# Mutating a minibinder against a Thiomicrospira Hpt domain

The target is an Hpt domain-containing protein from Thiomicrospira.

Target sequence: MSQPLNFKTLTHLKSVIGDSLAPILRTYLEITPPLVKELEAAIKQANAAEIKRHAHTLKGSSANIGAIDLPSLCLEMEGLARNGDVKKAEALYLKVNQAYRELETAIEQYLTTQPN

Starting binder: SEEEDAGLPPEERKRHAEMRRVGRLMGSLVELVLEVSREPAKELIEFFREVYEKRFGKEAAEELVKKLRKLL

The predicted pose of the binder on its target:
């Protein structure tokens, strides 16, 4: 069973910053899809430095929102890029993209339960 | 920073943990936006200043914004 999002993390963030959480999550959803595509492009170009940079940023931002599967996959992607294993990074990208889409859906569902 | 919280009353430790949690979130989003463009990241930092100040006060927000602007 996939584990896209820890809703306890979002509940805690909501208790701290209130109504400001929703626009932050919407910003995340707006910015992130083109960056997932940039990761794919870096892999197709065998650009290990760019693969590592994009995976690192996706890992940190998704983890801080409470994502579970995506940051783990991004950590693995960073390791593959560090070792120059771009072929395995290409195969892993399919899982990264799927984990992002599941996270996106989970965040959208969370937002529908919120007043704003 | 968790070690710096040792000996503080429970409510102060909770407040400090919340500050770090929100600060890490805000920093990671600024880094994400910077992969796209510098000007939207500047706008995001000003929004984050307002959010952080409302919850944690002006001095804490000024410290956060200093750290965020170093990313630019």
């Amino acid at each position: 069973m996939s584990q896209p999002l820890n809703f306890k993390t979002l509940t805690h963030l909501k208790s701290v910053i209130g109504d400001s959480l929703a626009p932050i999550l919407r910003t995340y959803l707006e910015i992130t899809p083109p960056l997932v595509k940039e990761l794919e492009a870096a892999i197709k170009q065998a650009n290990a430095a760019e693969i590592k940079r994009h995976a690192h940023t996706l890992k940190g931002s998704s983890a801080n929102i409470g994502a579970i599967d995506l940051p783990s996959l991004c950590l693995e992607m960073e390791g593959l890029a560090r070792n120059g294993d771009v072929k395995k990074a290409e195969a892993l990208y399919l899982k990264v993209n799927q984990a992002y889409r599941e996270l996106e859906t989970a965040i959208e569902q969370y937002l529908t339960t919120q007043p704003n | 920073s968790e070690e710096e919280d040792a000996g503080l009353p429970p409510e102060e430790r909770k407040r400090h943990a919340e500050m770090r949690r929100v600060g890490r979130l805000m920093g990671s989003l600024v880094e994400l936006v910077l992969e796209v463009s510098r000007e939207p990241a500047k706008e995001l930092i000003e929004f984050f200043r307002e959010v952080y100040e409302k919850r944690f006060g002006k001095e804490a927000a000024e410290e956060l914004v200093k750290k965020l602007r170093k990313l630019l």

Every structure and binding outcome here comes from computation, not experiment.

## R21E

What does reversing a charge on the binder's helix 1 do?

Result: Predicted binding is improved, and R21E enters the baseline, the best design so far. Glutamate keeps arginine's contact with target L13 and adds a hydrogen bond to target H12. That bond plausibly outweighs binder V22 and F56 losing touch with target V16.

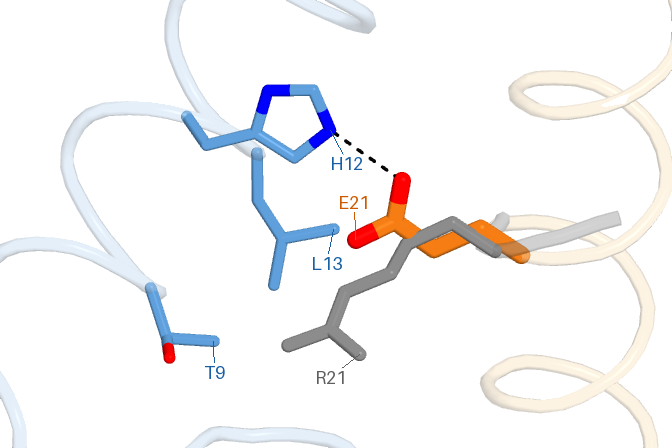
R21E beside target T9, H12 and L13, with the old side chain gray, the new one orange and target residues blue. In every panel, a dashed line is a polar contact in that particular model; the discussion ignores those that don't recur across predictions.

## L25A

Can alanine replace this helix 1 leucine?

Result: The variant is expected to be a much weaker binder. Leucine rests against target L13 and N64, whereas alanine only grazes N64. Contacts gained elsewhere apparently cannot replace that hydrophobic bulk.

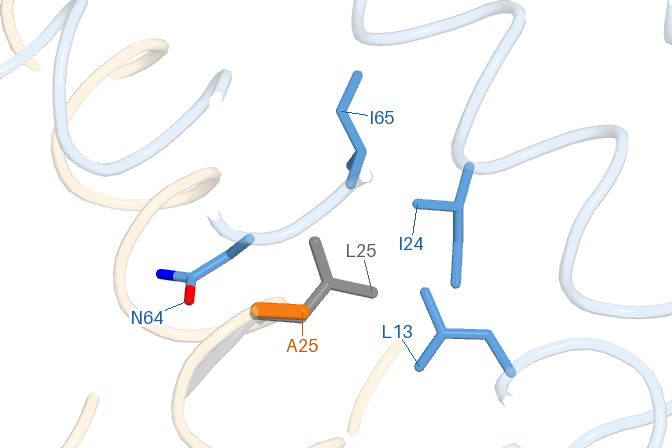
L25A with target L13, I24, N64 and I65.

## L32F

Does an aromatic ring suit position 32 on helix 1?

Result: Predicted binding is reduced. Leucine nestles among target Y28, I31, T32, L35 and T57. Phenylalanine reaches target L58 and S61 but gives up Y28, suggesting a poorer shape match.

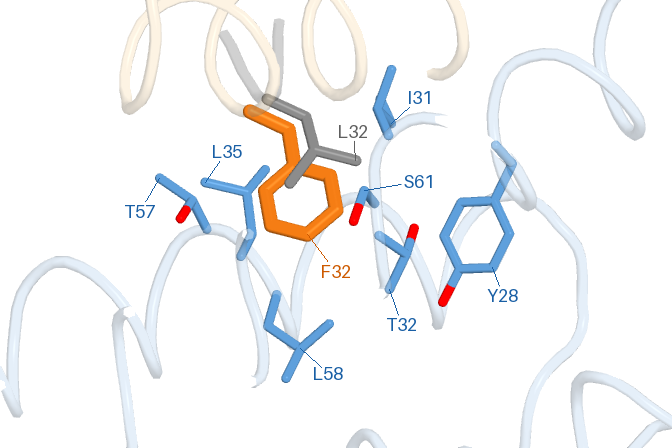
L32F among target Y28, I31, T32, L35, T57, L58 and S61.

## L44E

What about an acid on helix 2?

Result: The predicted effect is negative. Leucine leans on target T27; glutamate finds no lasting partner, and the binder docks differently. The leucine may help hold the original orientation.

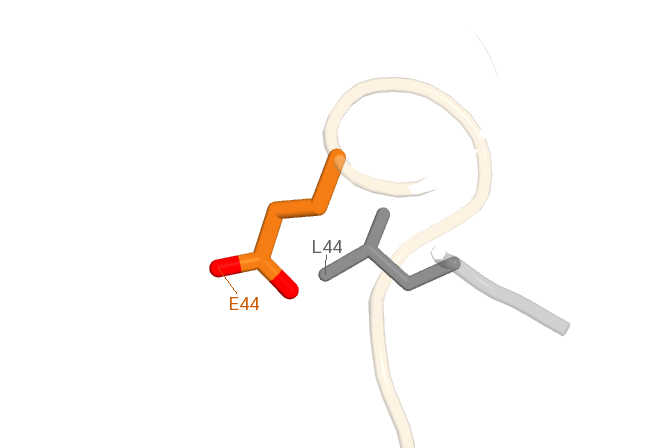
L44E, with the old binder superimposed on the new pose and no target residue near enough to draw.

## L29A

Is a smaller side chain enough at position 29 on helix 1?

Result: Predicted binding is sharply reduced. Leucine sits against target Y28, and with alanine the complex cannot be modelled confidently. A methyl group is probably too short to support this hydrophobic contact.

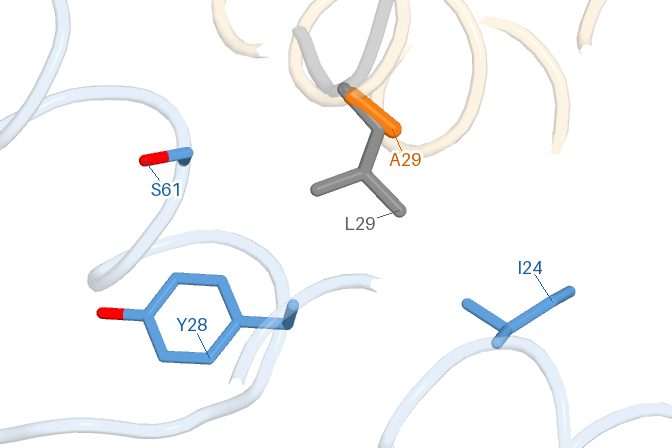
L29A superimposed on the earlier pose, near target I24, Y28 and S61.

## L32Y

How does tyrosine fare at position 32?

Result: A much weaker binder is expected. Leucine's fit around target Y28, I31 and L35 gives way to no reliable docking arrangement. Tyrosine may compound phenylalanine's awkward shape by bringing a hydroxyl into a largely nonpolar site.

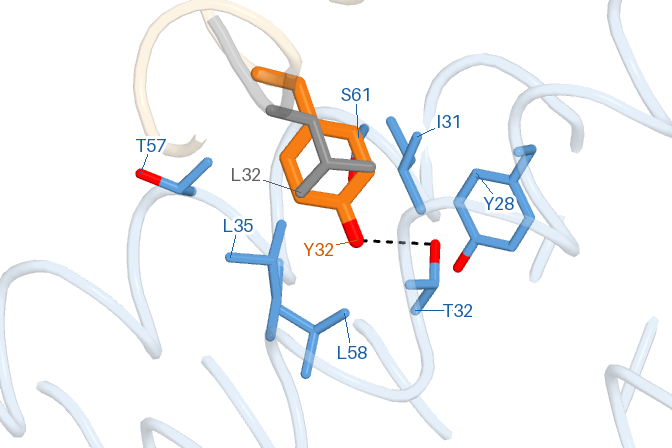
L32Y among target Y28, I31, T32, L35, T57, L58 and S61.

## V51K

Can lysine stand in for this helix 2 valine?

Result: The predicted effect is strongly negative. Valine touches target I17 and S20, while lysine settles against nothing, and binder E21 loses its bond to target H12. A long, charged side chain seems ill suited beside isoleucine.

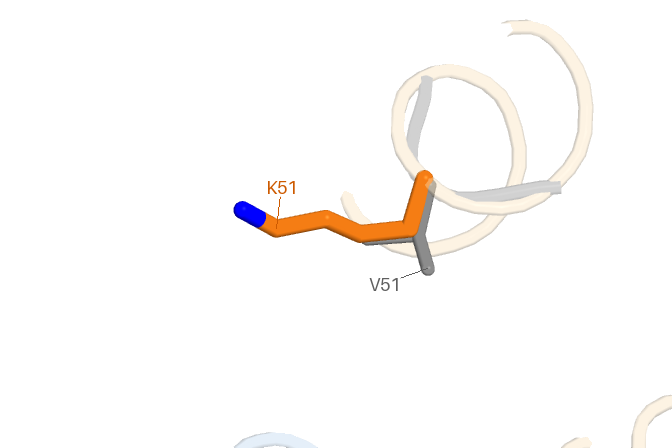
V51K, with the old binder overlaid on the new pose and no target residue in drawing range.

## S28Y

What happens when a helix 1 serine becomes tyrosine?

Result: Predicted binding falls steeply. Serine touches target S61 and hydrogen-bonds to target N64. Tyrosine lies against target G60 and S61 but loses that bond, and binder R24's backbone bond to N64 also disappears. The ring likely crowds a close approach between helices.

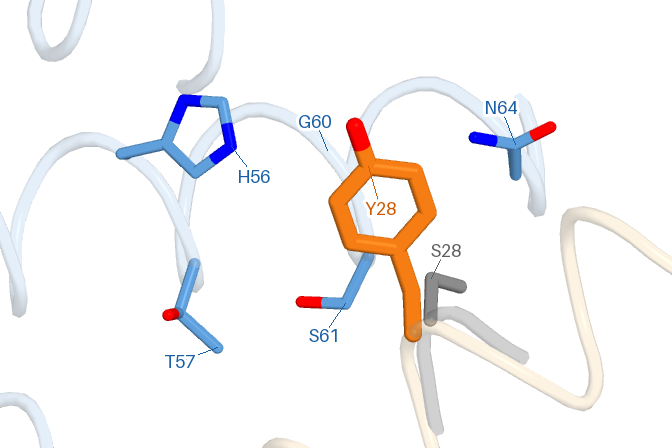
S28Y with target H56, T57, G60, S61 and N64.

## L44Q

Does a neutral amide work at position 44?

Result: This variant is expected to bind far more weakly. The contact with target T27 vanishes and the pose changes, as with glutamate. Since glutamine is uncharged, losing leucine's hydrophobic character is the likelier shared cause.

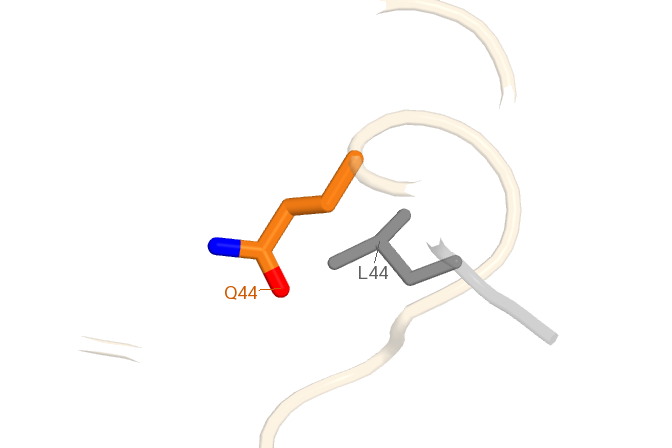
L44Q, with the old binder aligned to the new pose and no target residue close enough to show.

## F47M + F48I

Can aliphatic side chains replace helix 2's paired rings?

Result: Predicted binding is reduced. Binder F47 and F48 cover target P23 and I24, respectively. Methionine merely brushes target T27, and isoleucine makes no lasting contact. Binder M26 and L29 pick up I24, apparently without compensating, and neither mutation can be blamed alone.

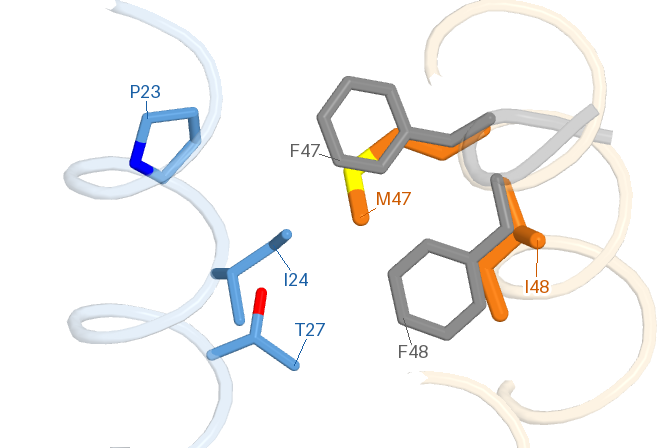
F47M + F48I with target P23, I24 and T27.

## E35M

What if a helix 1 glutamate becomes methionine?

Result: A stronger binder is expected, so E35M joins R21E in the baseline. Glutamate forms a salt bridge with target R53 and hydrogen bonds with target H54 and T57. Methionine trades these for packing against the same residues and keeps touching target L35. A flexible nonpolar chain may win because burying it avoids stripping water from a charge.

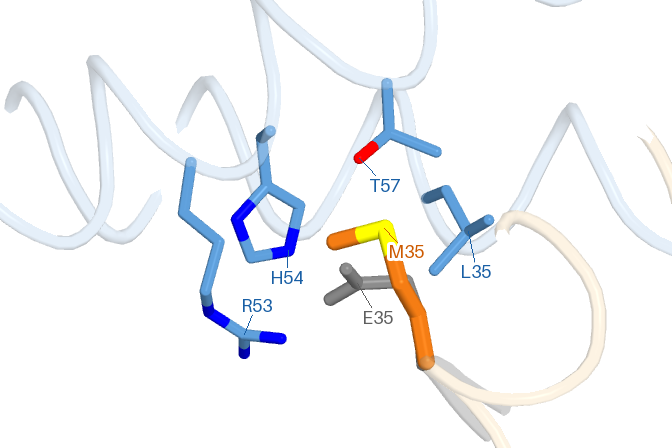
E35M with target L35, R53, H54 and T57.

## P40R

What does swapping helix 2's proline for arginine do?

Result: The predicted effect is strongly negative. Neither residue holds a target contact, so direct interactions do not explain this. The pose shifts and binder M35 loses target R53, perhaps because proline helps shape the turn between helices.

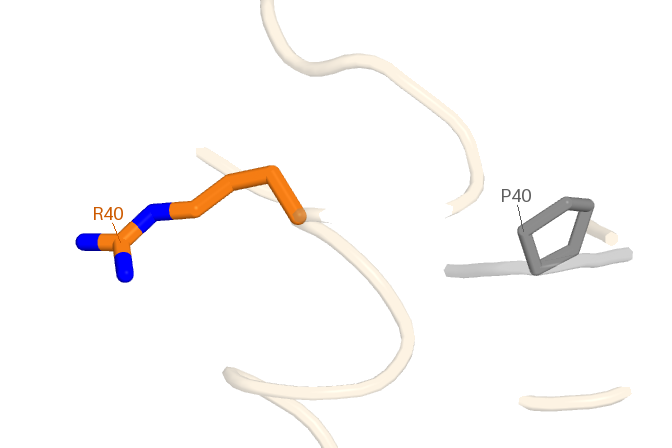
P40R, with the old binder placed on the new pose and no target residue near enough to draw.

## E21D + M35Y

How do a shorter acid and an aromatic ring combine on helix 1?

Result: Predicted binding is greatly reduced. Aspartate keeps the bond to target H12 but loses target L13. Tyrosine preserves methionine's contacts and adds hydrogen bonds to target H54, T57 and the R53 backbone. Extra bonds evidently guarantee nothing, though this pair cannot show which mutation is responsible.

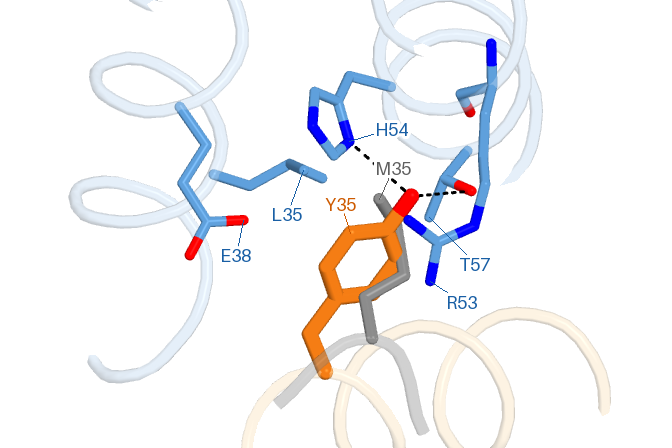
M35Y with target L35, E38, R53, H54 and T57.

## R24F + S28P

Can helix 1 accommodate phenylalanine and proline?

Result: The variant is expected to be a far weaker binder. Position 24 keeps its backbone bond to target N64, but proline loses serine's bond to that residue, and binder L25 leaves target L13. Proline can distort helices and is the natural suspect, though R24F may contribute.

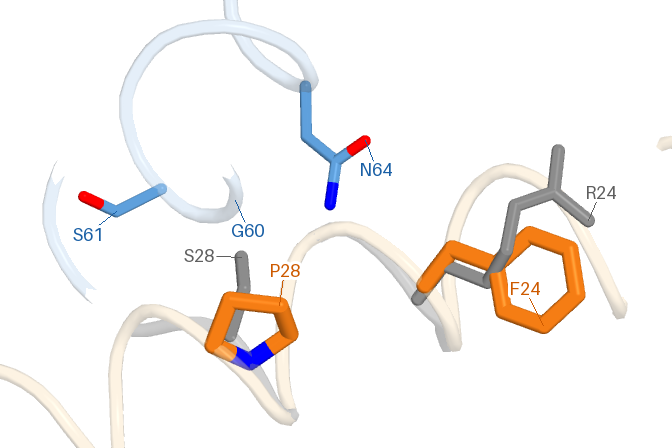
R24F + S28P with target G60, S61 and N64.

## E21Q + R55I

What follows from removing a charge on both helix 1 and helix 2?

Result: Predicted binding drops sharply. Glutamine retains glutamate's contacts with target H12 and L13. Isoleucine touches target I17 but forfeits arginine's packing and hydrogen bond at target V16. That loss is a plausible cause, although neutralizing position 21 could also matter.

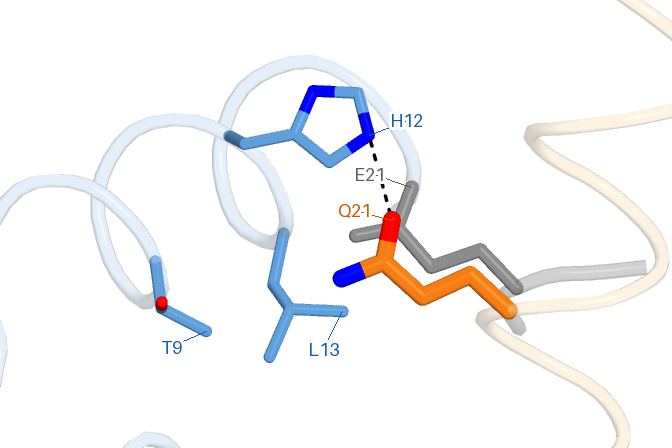
E21Q with target T9, H12 and L13.

## L29M + K67E

How does methionine on helix 1 pair with a charge reversal on helix 3?

Result: The predicted effect is positive, and both mutations enter the baseline. Methionine keeps leucine's contact with target Y28 and extends to target I24 and T27, while binder L25 also gains I24. Position 67 has no steady target partner before or after. Broader packing is the visible explanation, but the credit belongs to the pair.

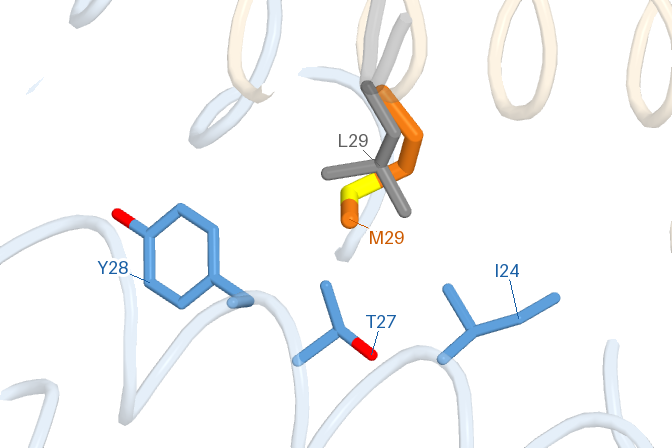
L29M with target I24, T27 and Y28.

## E21D

What does aspartate at position 21 do by itself?

Result: Predicted binding is essentially unchanged, and the baseline keeps glutamate. Aspartate maintains the hydrogen bond to target H12 and rests against it instead of L13. This points toward M35Y as the problem in the earlier pair, although the baseline has since changed.

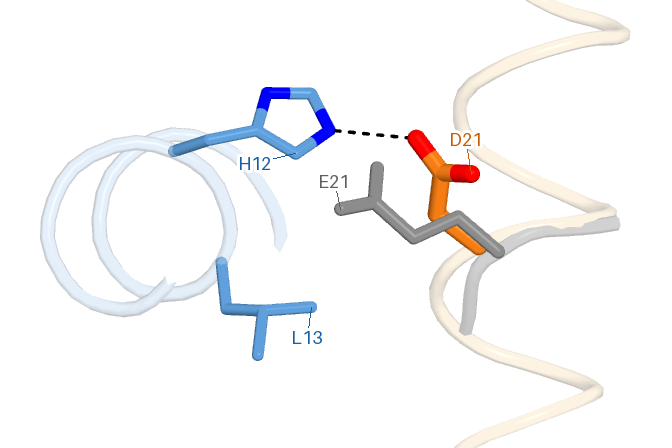
E21D with target H12 and L13.

## F48Y + R55D

What do an added hydroxyl and a reversed charge do on helix 2?

Result: A much weaker binder is expected. Tyrosine still touches target I24. Aspartate contacts target I17 but cannot donate arginine's hydrogen bond to the V16 backbone, and binder V51 loses I17. The echo of R55I implicates arginine's removal, though neither variant isolates it.

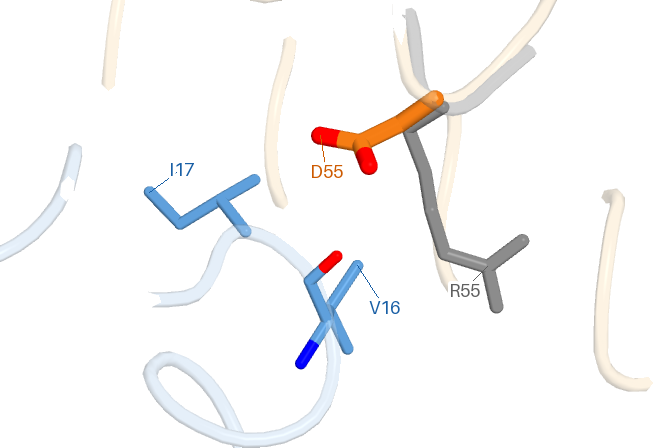
R55D with target V16 and I17.

## The resulting design

The best design carries R21E + L29M + E35M + K67E. It is predicted to bind far more strongly than the start, with a confidently modelled interface.

Final binder: SEEEDAGLPPEERKRHAEMREVGRLMGSMVELVLMVSREPAKELIEFFREVYEKRFGKEAAEELVKELRKLL

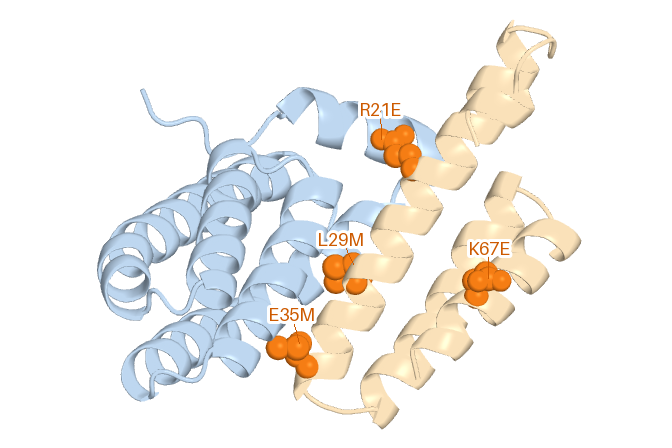
The final complex, with the target pale blue, the binder pale orange and the mutated side chains as orange spheres.

## What this target wants

The predictions favor a hydrophobic stripe along binder helix 1: leucine at 25 against target L13 and I24, methionine or leucine at 29 against target Y28, leucine at 32 beside target I31, and methionine at 35 between target L35, R53, H54 and T57. Polar partners complete it, with an acid at binder 21 for target H12 and a small serine at binder 28 for target N64.

On binder helix 2, they favor keeping P40, L44, the phenylalanines at 47 and 48, and V51 against target I17. Arginine at 55 appears useful for reaching the target's V16 backbone.

On the same computed evidence, avoid alanine at binder 25 or 29, aromatic rings at 28 or 32, and polar replacements at 44 or 51. Proline at 28 and tyrosine at 35 also look unfavorable, although each appears only alongside another mutation.